# Changing a minibinder for ependymin-related protein 1, one residue at a time

The target was mammalian ependymin-related protein 1 from the seahorse Hippocampus, possibly a single domain of it: MQQLITVPLLLLLLQGSVQLRHLEVEASNDGPSPCQAPLQWEGRWVVYDHGTGRNNRAAVSYDGQNYRLRVLQQHKKHTPCQRYFEFIYLYASKLMFQIDQKTGECAKIELPEAWDPFDIPDNSTFEDQYIIGGPGDNVEVQEWSDRKPARKHETWVGVYTLRDCYPVQETYIKNSSVTTSTRFFNLQLGISDPNVFTPPPSCQAARPHAMATSHC

The starting design was a helical minibinder of 93 residues: DRMRAIMLAQNFFERLKDIKDGQGDTLQALRDGPGADSPEARAVRERLDELQRQALAVLMHPEDDDAEDRQDDLFQQMRDALRDYARRNPDAQ

Structure prediction before any mutation:
């Protein structure tokens, strides 16, 4: 017993020491950290909702400091029957307002509690860094995702500018019937007119639109 | 899952507008047309109210894997209820 234990034990200690050094080197984190997206901006987006086939272009005011979002639909169509909505999301109040720009009618609904900012989550996976455009006419961007081995049903990809971390594009791919693709453009930092988040007076007594709740 | 929740809420209003644009005459008849006081008209209004409550409840759980499919199905049931009422009541079209 003693004769065999002394030699094998020494070899085990040497192998263990090599394994620990290997593990420490492999545990070294050399990857980049996500940049910090702006808390407040205004600009425009276009959202392609592939599940409904809708293509929604809008002017957007984004206030991640006070948990507010305003979306003013913009029309690029040349059709006579146009839909033109303004949406005001007030997450601190857990309320959303929809205003028909043509009629001024307002509806109010309850929102879920969670504000989810337009940013790159800290646990995101770095995918790539590249330019959009070409020589002399380009912007450098970084691409991140939520790709993880255990996550089966949801895929997020975000593309943000390298220097100032402005959102450029986000894609959600859940399954073949549920995806969105968003392009962000013409972004400027800050909120020039905070009154865009104030629902108009017609919203003060607003209720969700009901198709059949009205009786005489 | 920020854009998904945003679009689910916006699509609720888009689909309500679609119904009002396409089946508005039937909605008007259910409210104050011939037979609006009937048990049938009352039952259809109650069903539409319940379907709308369920559609609003879908908006409170955007993380559910089937949220968009449930929204689709609920609005299809609303359209079907209106179409069926109009078929049974030809002056309500």
């Amino acid at each position: 017993m003693q004769q065999l234990i002394t030699v094998p034990l020494l070899l085990l200690l040497l192998q263990g020491s090599v394994q620990l050094r290997h593990l420490e080197v492999e545990a070294s984190n050399d990857g980049p950290s996500p940049c910090q997206a702006p808390l407040q901006w205004e600009g425009r987006w276009v959202v392609y909702d592939h599940g409904t086939g809708r293509n929604n272009r809008a002017a957007v005011s984004y206030d991640g400091q006070n948990y507010r979002l305003r979306v003013l639909q913009q029309h690029k169509k040349h059709t006579p029957c146009q839909r033109y909505f303004e949406f005001i999301y007030l997450y601190a109040s857990k309320l959303m307002f929809q205003i028909d720009q043509k009629t001024g009618e307002c509806a109010k609904i309850e929102l879920p509690e969670a504000w989810d900012p337009f940013d790159i989550p800290d646990n995101s996976t770095f995918e790539d860094q590249y330019i959009i455009g070409g020589p002399g006419d380009n912007v450098e961007v970084q691409e991140w995702s939520d790709r993880k081995p255990a996550r089966k049903h949801e895929t997020w990809v975000g593309v943000y500018t390298l220097r100032d971390c402005y959102p450029v594009q986000e894609t959600y791919i859940k399954n073949s019937s549920v995806t969105t693709s968003t392009r962000f453009f013409n972004l400027q930092l800050g909120i020039s007119d905070p009154n865009v988040f104030t629902p108009p007076p017609s919203c003060q007594a607003a209720r969700p639109h009901a198709m059949a709740t009205s009786h005489c | 899952d920020r854009m998904r929740a945003i679009m689910l809420a916006q699509n609720f209003f888009e689909r309500l507008k679609d119904i009002k644009d396409g089946q508005g005459d039937t909605l008007q008849a259910l409210r104050d047309g011939p037979g609006a006081d009937s048990p049938e008209a009352r039952a259809v209004r109650e069903r539409l109210d319940e379907l709308q409550r369920q559609a609003l409840a879908v908006l409170m759980h955007p993380e559910d894997d089937d949220a968009e499919d449930r929204q689709d199905d609920l609005f299809q049931q609303m359209r079907d209820a209106l179409r069926d009422y109009a078929r049974r009541n030809p002056d309500a079209q």

The site lay mostly on the target's strands, with hydrophobic residues such as Trp45, Val47, Phe85, Phe87 and Met96 alongside the charged Asp49 and Arg54. Target loops added Arg83, Asp116, Asp119 and, near the C-terminus, Met211. The binder met this surface mainly through its first helix.

All structures were computed, and every verdict on binding came from a prediction about the interface rather than a measurement. Each round made one change to the baseline, the best design up to that point.

## Round 1: p.Lys17Pro

Binder Lys17, in the first helix, rested against target Arg83 and Phe85. With proline there, predicted binding was greatly reduced. Proline touched the same pair, but binder Glu14 and Asp18 lost their salt bridges to target Arg83. Lacking a backbone amide hydrogen, proline probably distorted the helix.

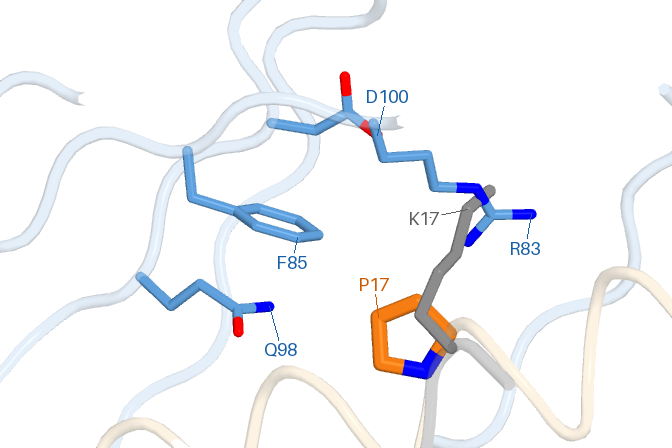
The p.Lys17Pro change, with the old side chain in gray, the new one in orange and target residues, including Arg83 and Phe85, in blue. Throughout, dashed lines are the polar contacts of just the one model drawn; the text follows the consensus of the predictions, so the two can differ.

## Round 2: p.Gln10Trp

Earlier in that helix, binder Gln10 lay against target Phe87 and hydrogen-bonded to Tyr89. The tryptophan variant came out far behind in the prediction. It could not be placed reliably on the target, though a large ring may simply not have fitted where a slender amide had.

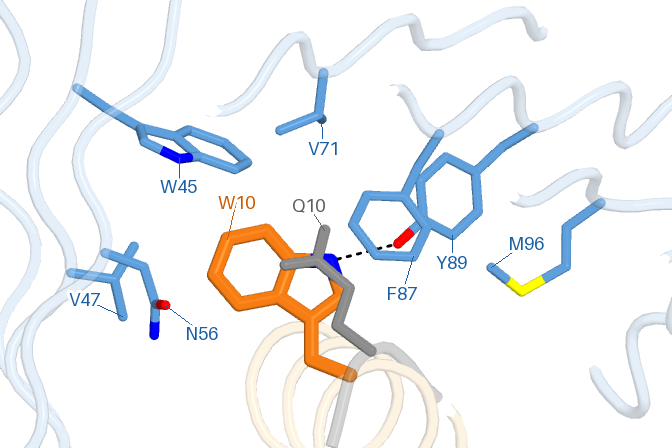
The p.Gln10Trp change among target Trp45, Val47, Phe87 and Tyr89.

## Round 3: p.Glu14Asn

Binder Glu14 formed salt bridges with target Arg54 and Arg83, hydrogen-bonded to Gln73 and touched Phe85. Changing it to asparagine reduced predicted binding. Asn14 offered only a hydrogen bond to target Gln98, and binder Asp18 also lost its bridge to target Arg54. A shorter, neutral side chain was probably a poor match for this positive patch.

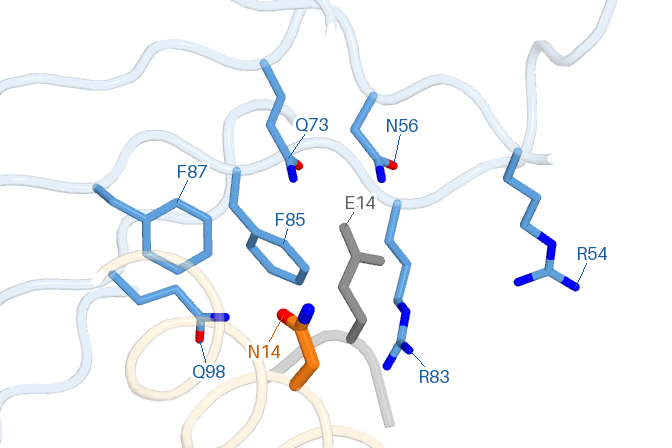
The p.Glu14Asn change with target Arg54, Gln73, Arg83 and Gln98.

## Round 4: p.Met3Tyr

Near the start of the first helix, binder Met3 nestled among target Trp45, Val47, Phe118, Tyr172 and Thr182. With tyrosine, the design was expected to be a much weaker binder. No dependable model of the complex emerged. Flexible methionine plausibly adapted to this hydrophobic pocket in a way that a rigid ring could not.

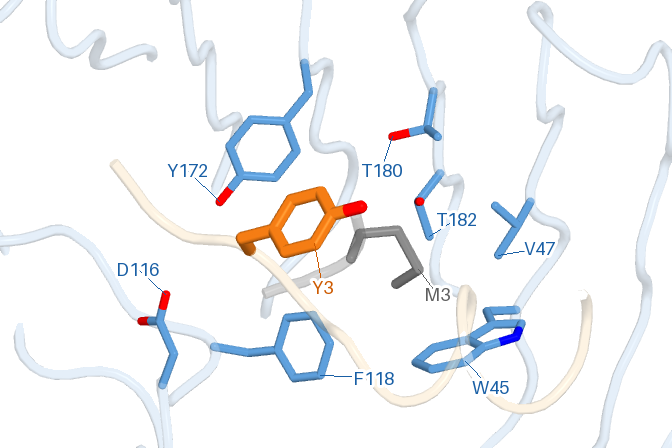
The p.Met3Tyr variant laid onto the earlier design's pose, near target Trp45, Val47, Phe118 and Tyr172.

## Round 5: p.Lys17Arg

Binder Lys17, beside target Arg83 and Phe85, next became arginine. Predicted binding was sharply reduced. Arg17 gained a salt bridge to target Glu105 and a hydrogen bond to His209, but its charge sat close to target Arg83, which lost contact with binder Glu14. Repulsion between the arginines may have outweighed the new bonds.

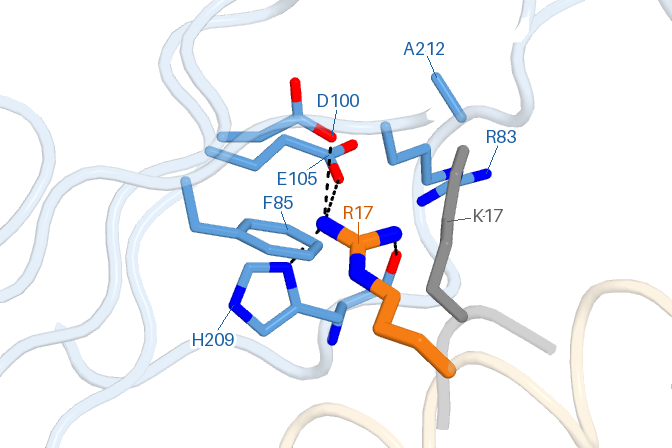
The p.Lys17Arg change with target Arg83, Phe85, Glu105 and His209.

## Round 6: p.Leu27Tyr

Late in the first helix, binder Leu27 leaned on target Met211. Tyrosine put the design far behind in the prediction. The ring still touched Met211, and binder Glu14 stopped packing against target Arg83, which hardly explained so large an effect.

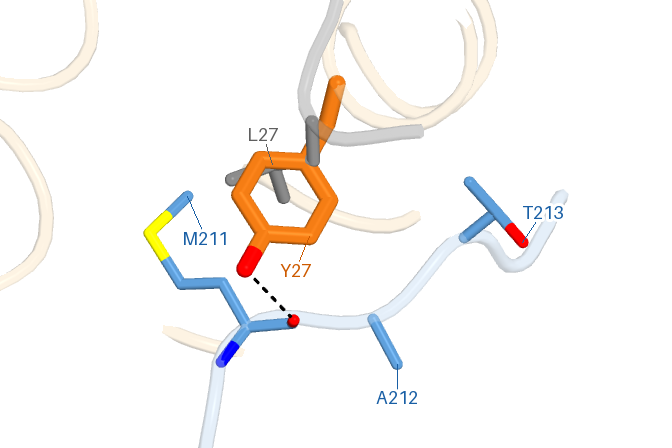
The p.Leu27Tyr change beside target Met211, Ala212 and Thr213.

## Round 7: p.Arg31Asn

Further along, binder Arg31 had no consistent partner on the target. Asparagine left predicted binding essentially unchanged, and the starting design remained the baseline. Asn31 only grazed target Ala212, suggesting a peripheral position. Binder Glu14 lost its salt bridge to target Arg83 here too, so that loss alone was unlikely to explain the results at position 17.

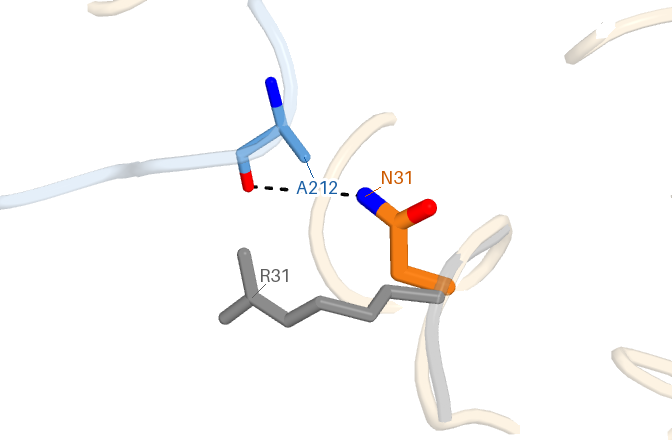
The p.Arg31Asn change near target Ala212, with the old binder laid onto the new pose.

## Round 8: p.Ala9Tyr

Binder Ala9, in the first helix, touched only target Met96. The tyrosine variant came out ahead in the prediction and became the baseline. Tyr9 kept that contact and extended to target Leu111 and Pro112, probably covering nonpolar surface beyond the reach of a methyl group. Nearby, binder Ala5 met target Glu113, while binder Ile6 lost contact with target Tyr89 and Phe118.

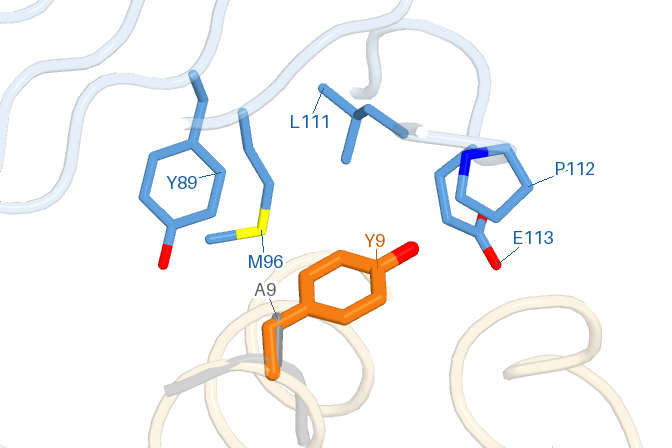
The p.Ala9Tyr change with target Met96, Leu111 and Pro112.

## Round 9: p.Asp1Asn

In the new baseline, the binder's N-terminal Asp1 lay against target Tyr172. Predicted binding was about the same with asparagine, and the change was not kept. Asn1 held the same contact, suggesting that the negative charge contributed little.

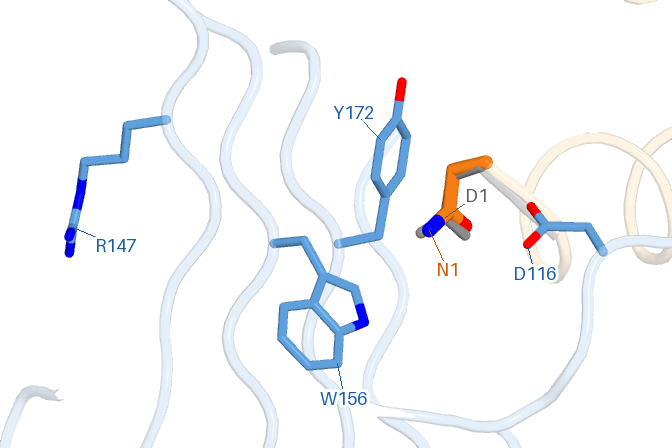
The p.Asp1Asn change near target Asp116, Trp156 and Tyr172.

## Round 10: p.Met60Lys

Binder Met60, in the second helix, rested on target Glu110. The lysine variant finished roughly level in the prediction, so the baseline stood. Lys60 merely brushed target Glu110 and Pro112, with no salt bridge. Placing an opposite charge nearby was apparently not enough to form a pair.

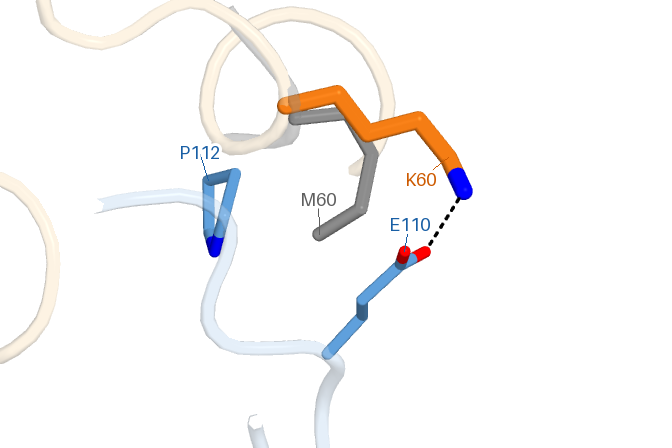
The p.Met60Lys change beside target Glu110 and Pro112.

## Round 11: p.Asp1Arg

This change reversed the charge of binder Asp1, the neighbor of target Tyr172. Predicted binding hardly moved, and aspartate stayed. Arg1 touched both Trp156 and Tyr172 on the target, while binder Arg2 rearranged its contacts and lost its salt bridge to target Asp116. The gains and losses may have canceled.

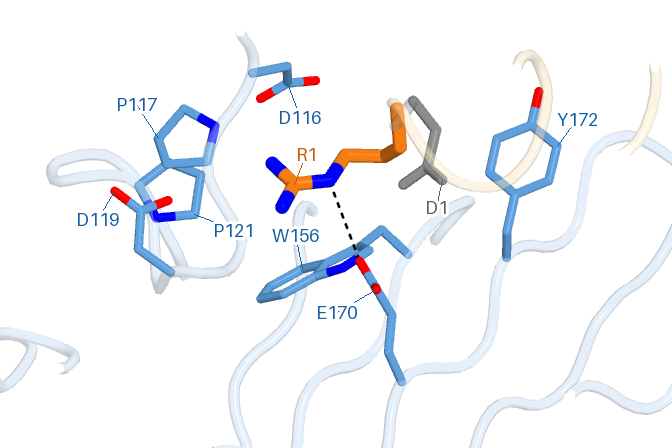
The p.Asp1Arg change with target Asp116, Trp156, Glu170 and Tyr172.

## Round 12: p.Asp1Val

Binder Asp1, still against target Tyr172, was then replaced by the small, nonpolar valine. The variant was expected to bind about as well as the baseline and was not carried forward. Val1 made only a glancing contact with target Asp116, and binder Arg2 lost hydrogen bonds to the target's backbone. The terminus seemed able to accommodate quite different chemistries.

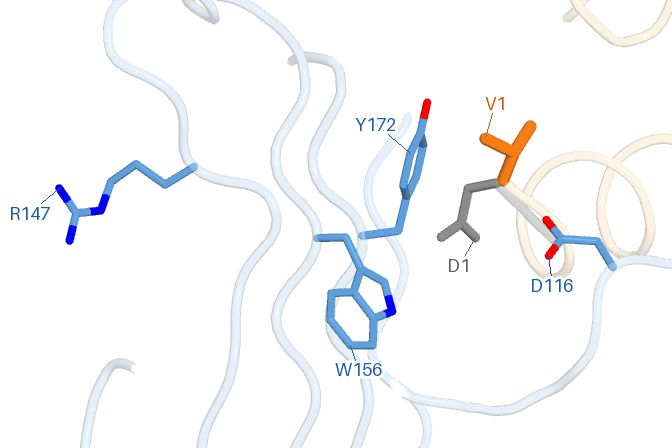
The p.Asp1Val change near target Asp116, Trp156 and Tyr172.

## Round 13: p.Leu27Phe

Binder Leu27, in contact with target Met211, became phenylalanine. The result was expected to be a far weaker binder. Phe27 still met Met211, but the binder shifted on the target, altering contacts as far away as its N-terminus. Since tyrosine had fared similarly, the bulky ring was a likelier cause than tyrosine's hydroxyl.

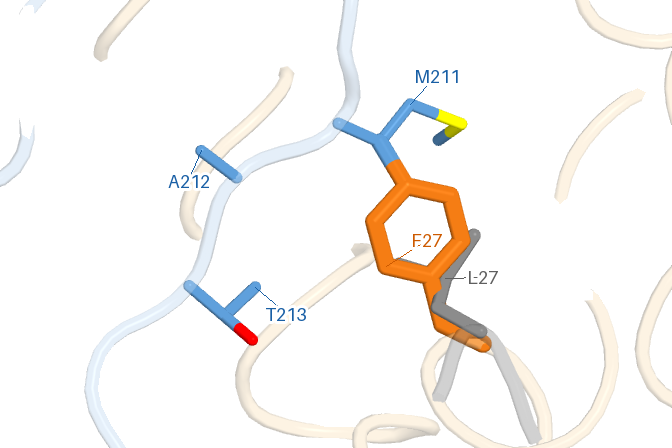
The p.Leu27Phe change by target Met211, Ala212 and Thr213, with the old binder laid onto the new pose.

## Round 14: p.Pro62His

Binder Pro62, in the loop between the second and third helices, sat against target Pro112 and Glu113. Histidine reduced predicted binding substantially. His62 hydrogen-bonded to target Glu113 and touched Lys174, but the binder as a whole moved. Proline's rigidity may have held the loop in a shape suited to the original placement.

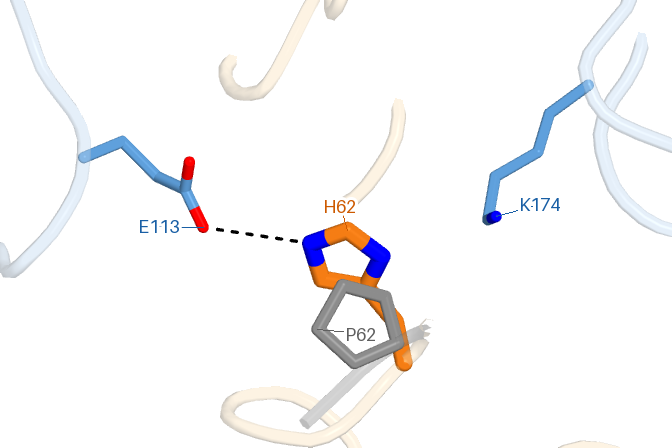
The p.Pro62His change by target Glu113 and Lys174, with the old binder laid onto the new pose.

## Round 15: p.Lys17Tyr

Binder Lys17, still lying against target Arg83 and Phe85, became tyrosine. Predicted binding improved, and this variant, which also carried Tyr9, became the baseline. Tyr17 kept both neighbors, reached target Cys81 and hydrogen-bonded to Asp100, with a backbone hydrogen bond to target Arg83 as well. Binder Gln10 gained hydrogen bonds to target Gln73 and Tyr89. The neutral ring probably added packing without arginine's repulsion or proline's strain on the helix.

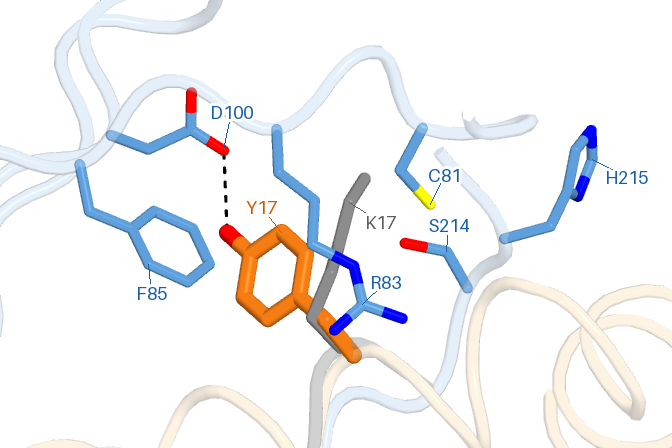
The p.Lys17Tyr change with target Cys81, Arg83, Phe85 and Asp100.

## Round 16: p.Arg31Glu

In this baseline, binder Arg31 touched target Thr213. With glutamate, predicted binding was effectively unchanged, so arginine remained. Glu31 found no lasting partner on the target, again suggesting that this position contributed little.

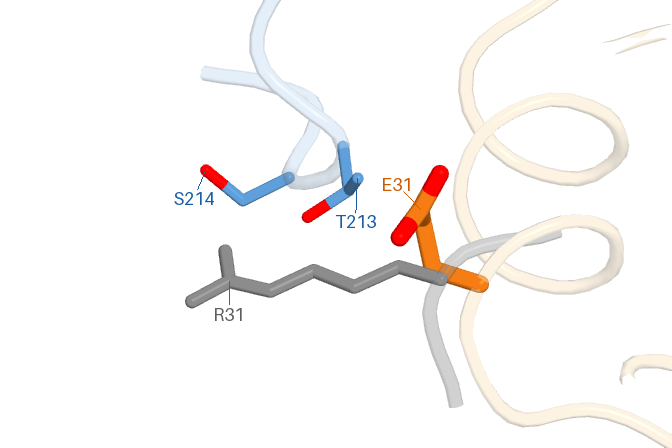
The p.Arg31Glu change near target Thr213 and Ser214.

## The design with p.Ala9Tyr and p.Lys17Tyr

The best design overall carried these two changes: DRMRAIMLYQNFFERLYDIKDGQGDTLQALRDGPGADSPEARAVRERLDELQRQALAVLMHPEDDDAEDRQDDLFQQMRDALRDYARRNPDAQ

It came out far ahead of the starting design in the prediction, and its interface was modeled with confidence.

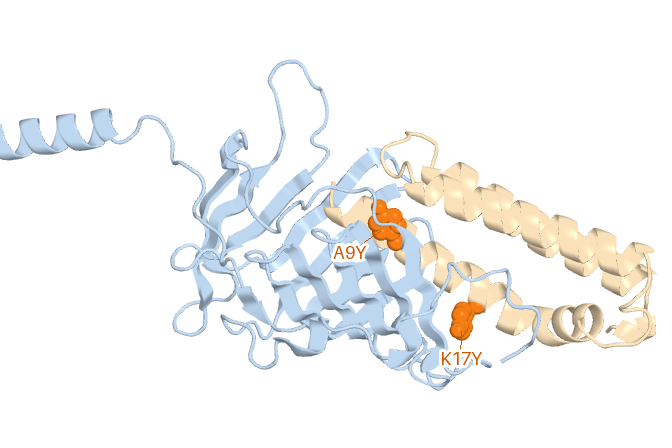
The whole final complex, with the target in pale blue, the binder in pale orange and the side chains from p.Ala9Tyr and p.Lys17Tyr as orange spheres.

## What this target wanted from a binder

The predictions favored a first helix whose chemistry followed the surface beneath it. That meant flexible, hydrophobic Met3 in the pocket at target Trp45, Val47 and Phe118, slim, polar Gln10 by target Tyr89, and acidic Glu14 facing target Arg54 and Arg83. Tyrosine was favored at binder position 9, where it reached target Leu111 and Pro112, and at position 17, where it combined packing with a hydrogen bond to target Asp100.

Other binder residues looked important in the models but were never varied. Arg2 paired with target Asp116, Asp119 and Glu170, Phe13 lay on the patch around target Phe87 and Ile109, and Asp18 and Asp21 both bridged to target Arg83.

The predictions disfavored the aromatic rings tried at binder positions 3, 10 and 27, asparagine at 14, proline or arginine at 17, and histidine in place of Pro62. Changes at binder positions 1, 31 and 60 made little difference. Added bulk seemed to help predicted binding only where there was room for it and a compatible target surface within reach.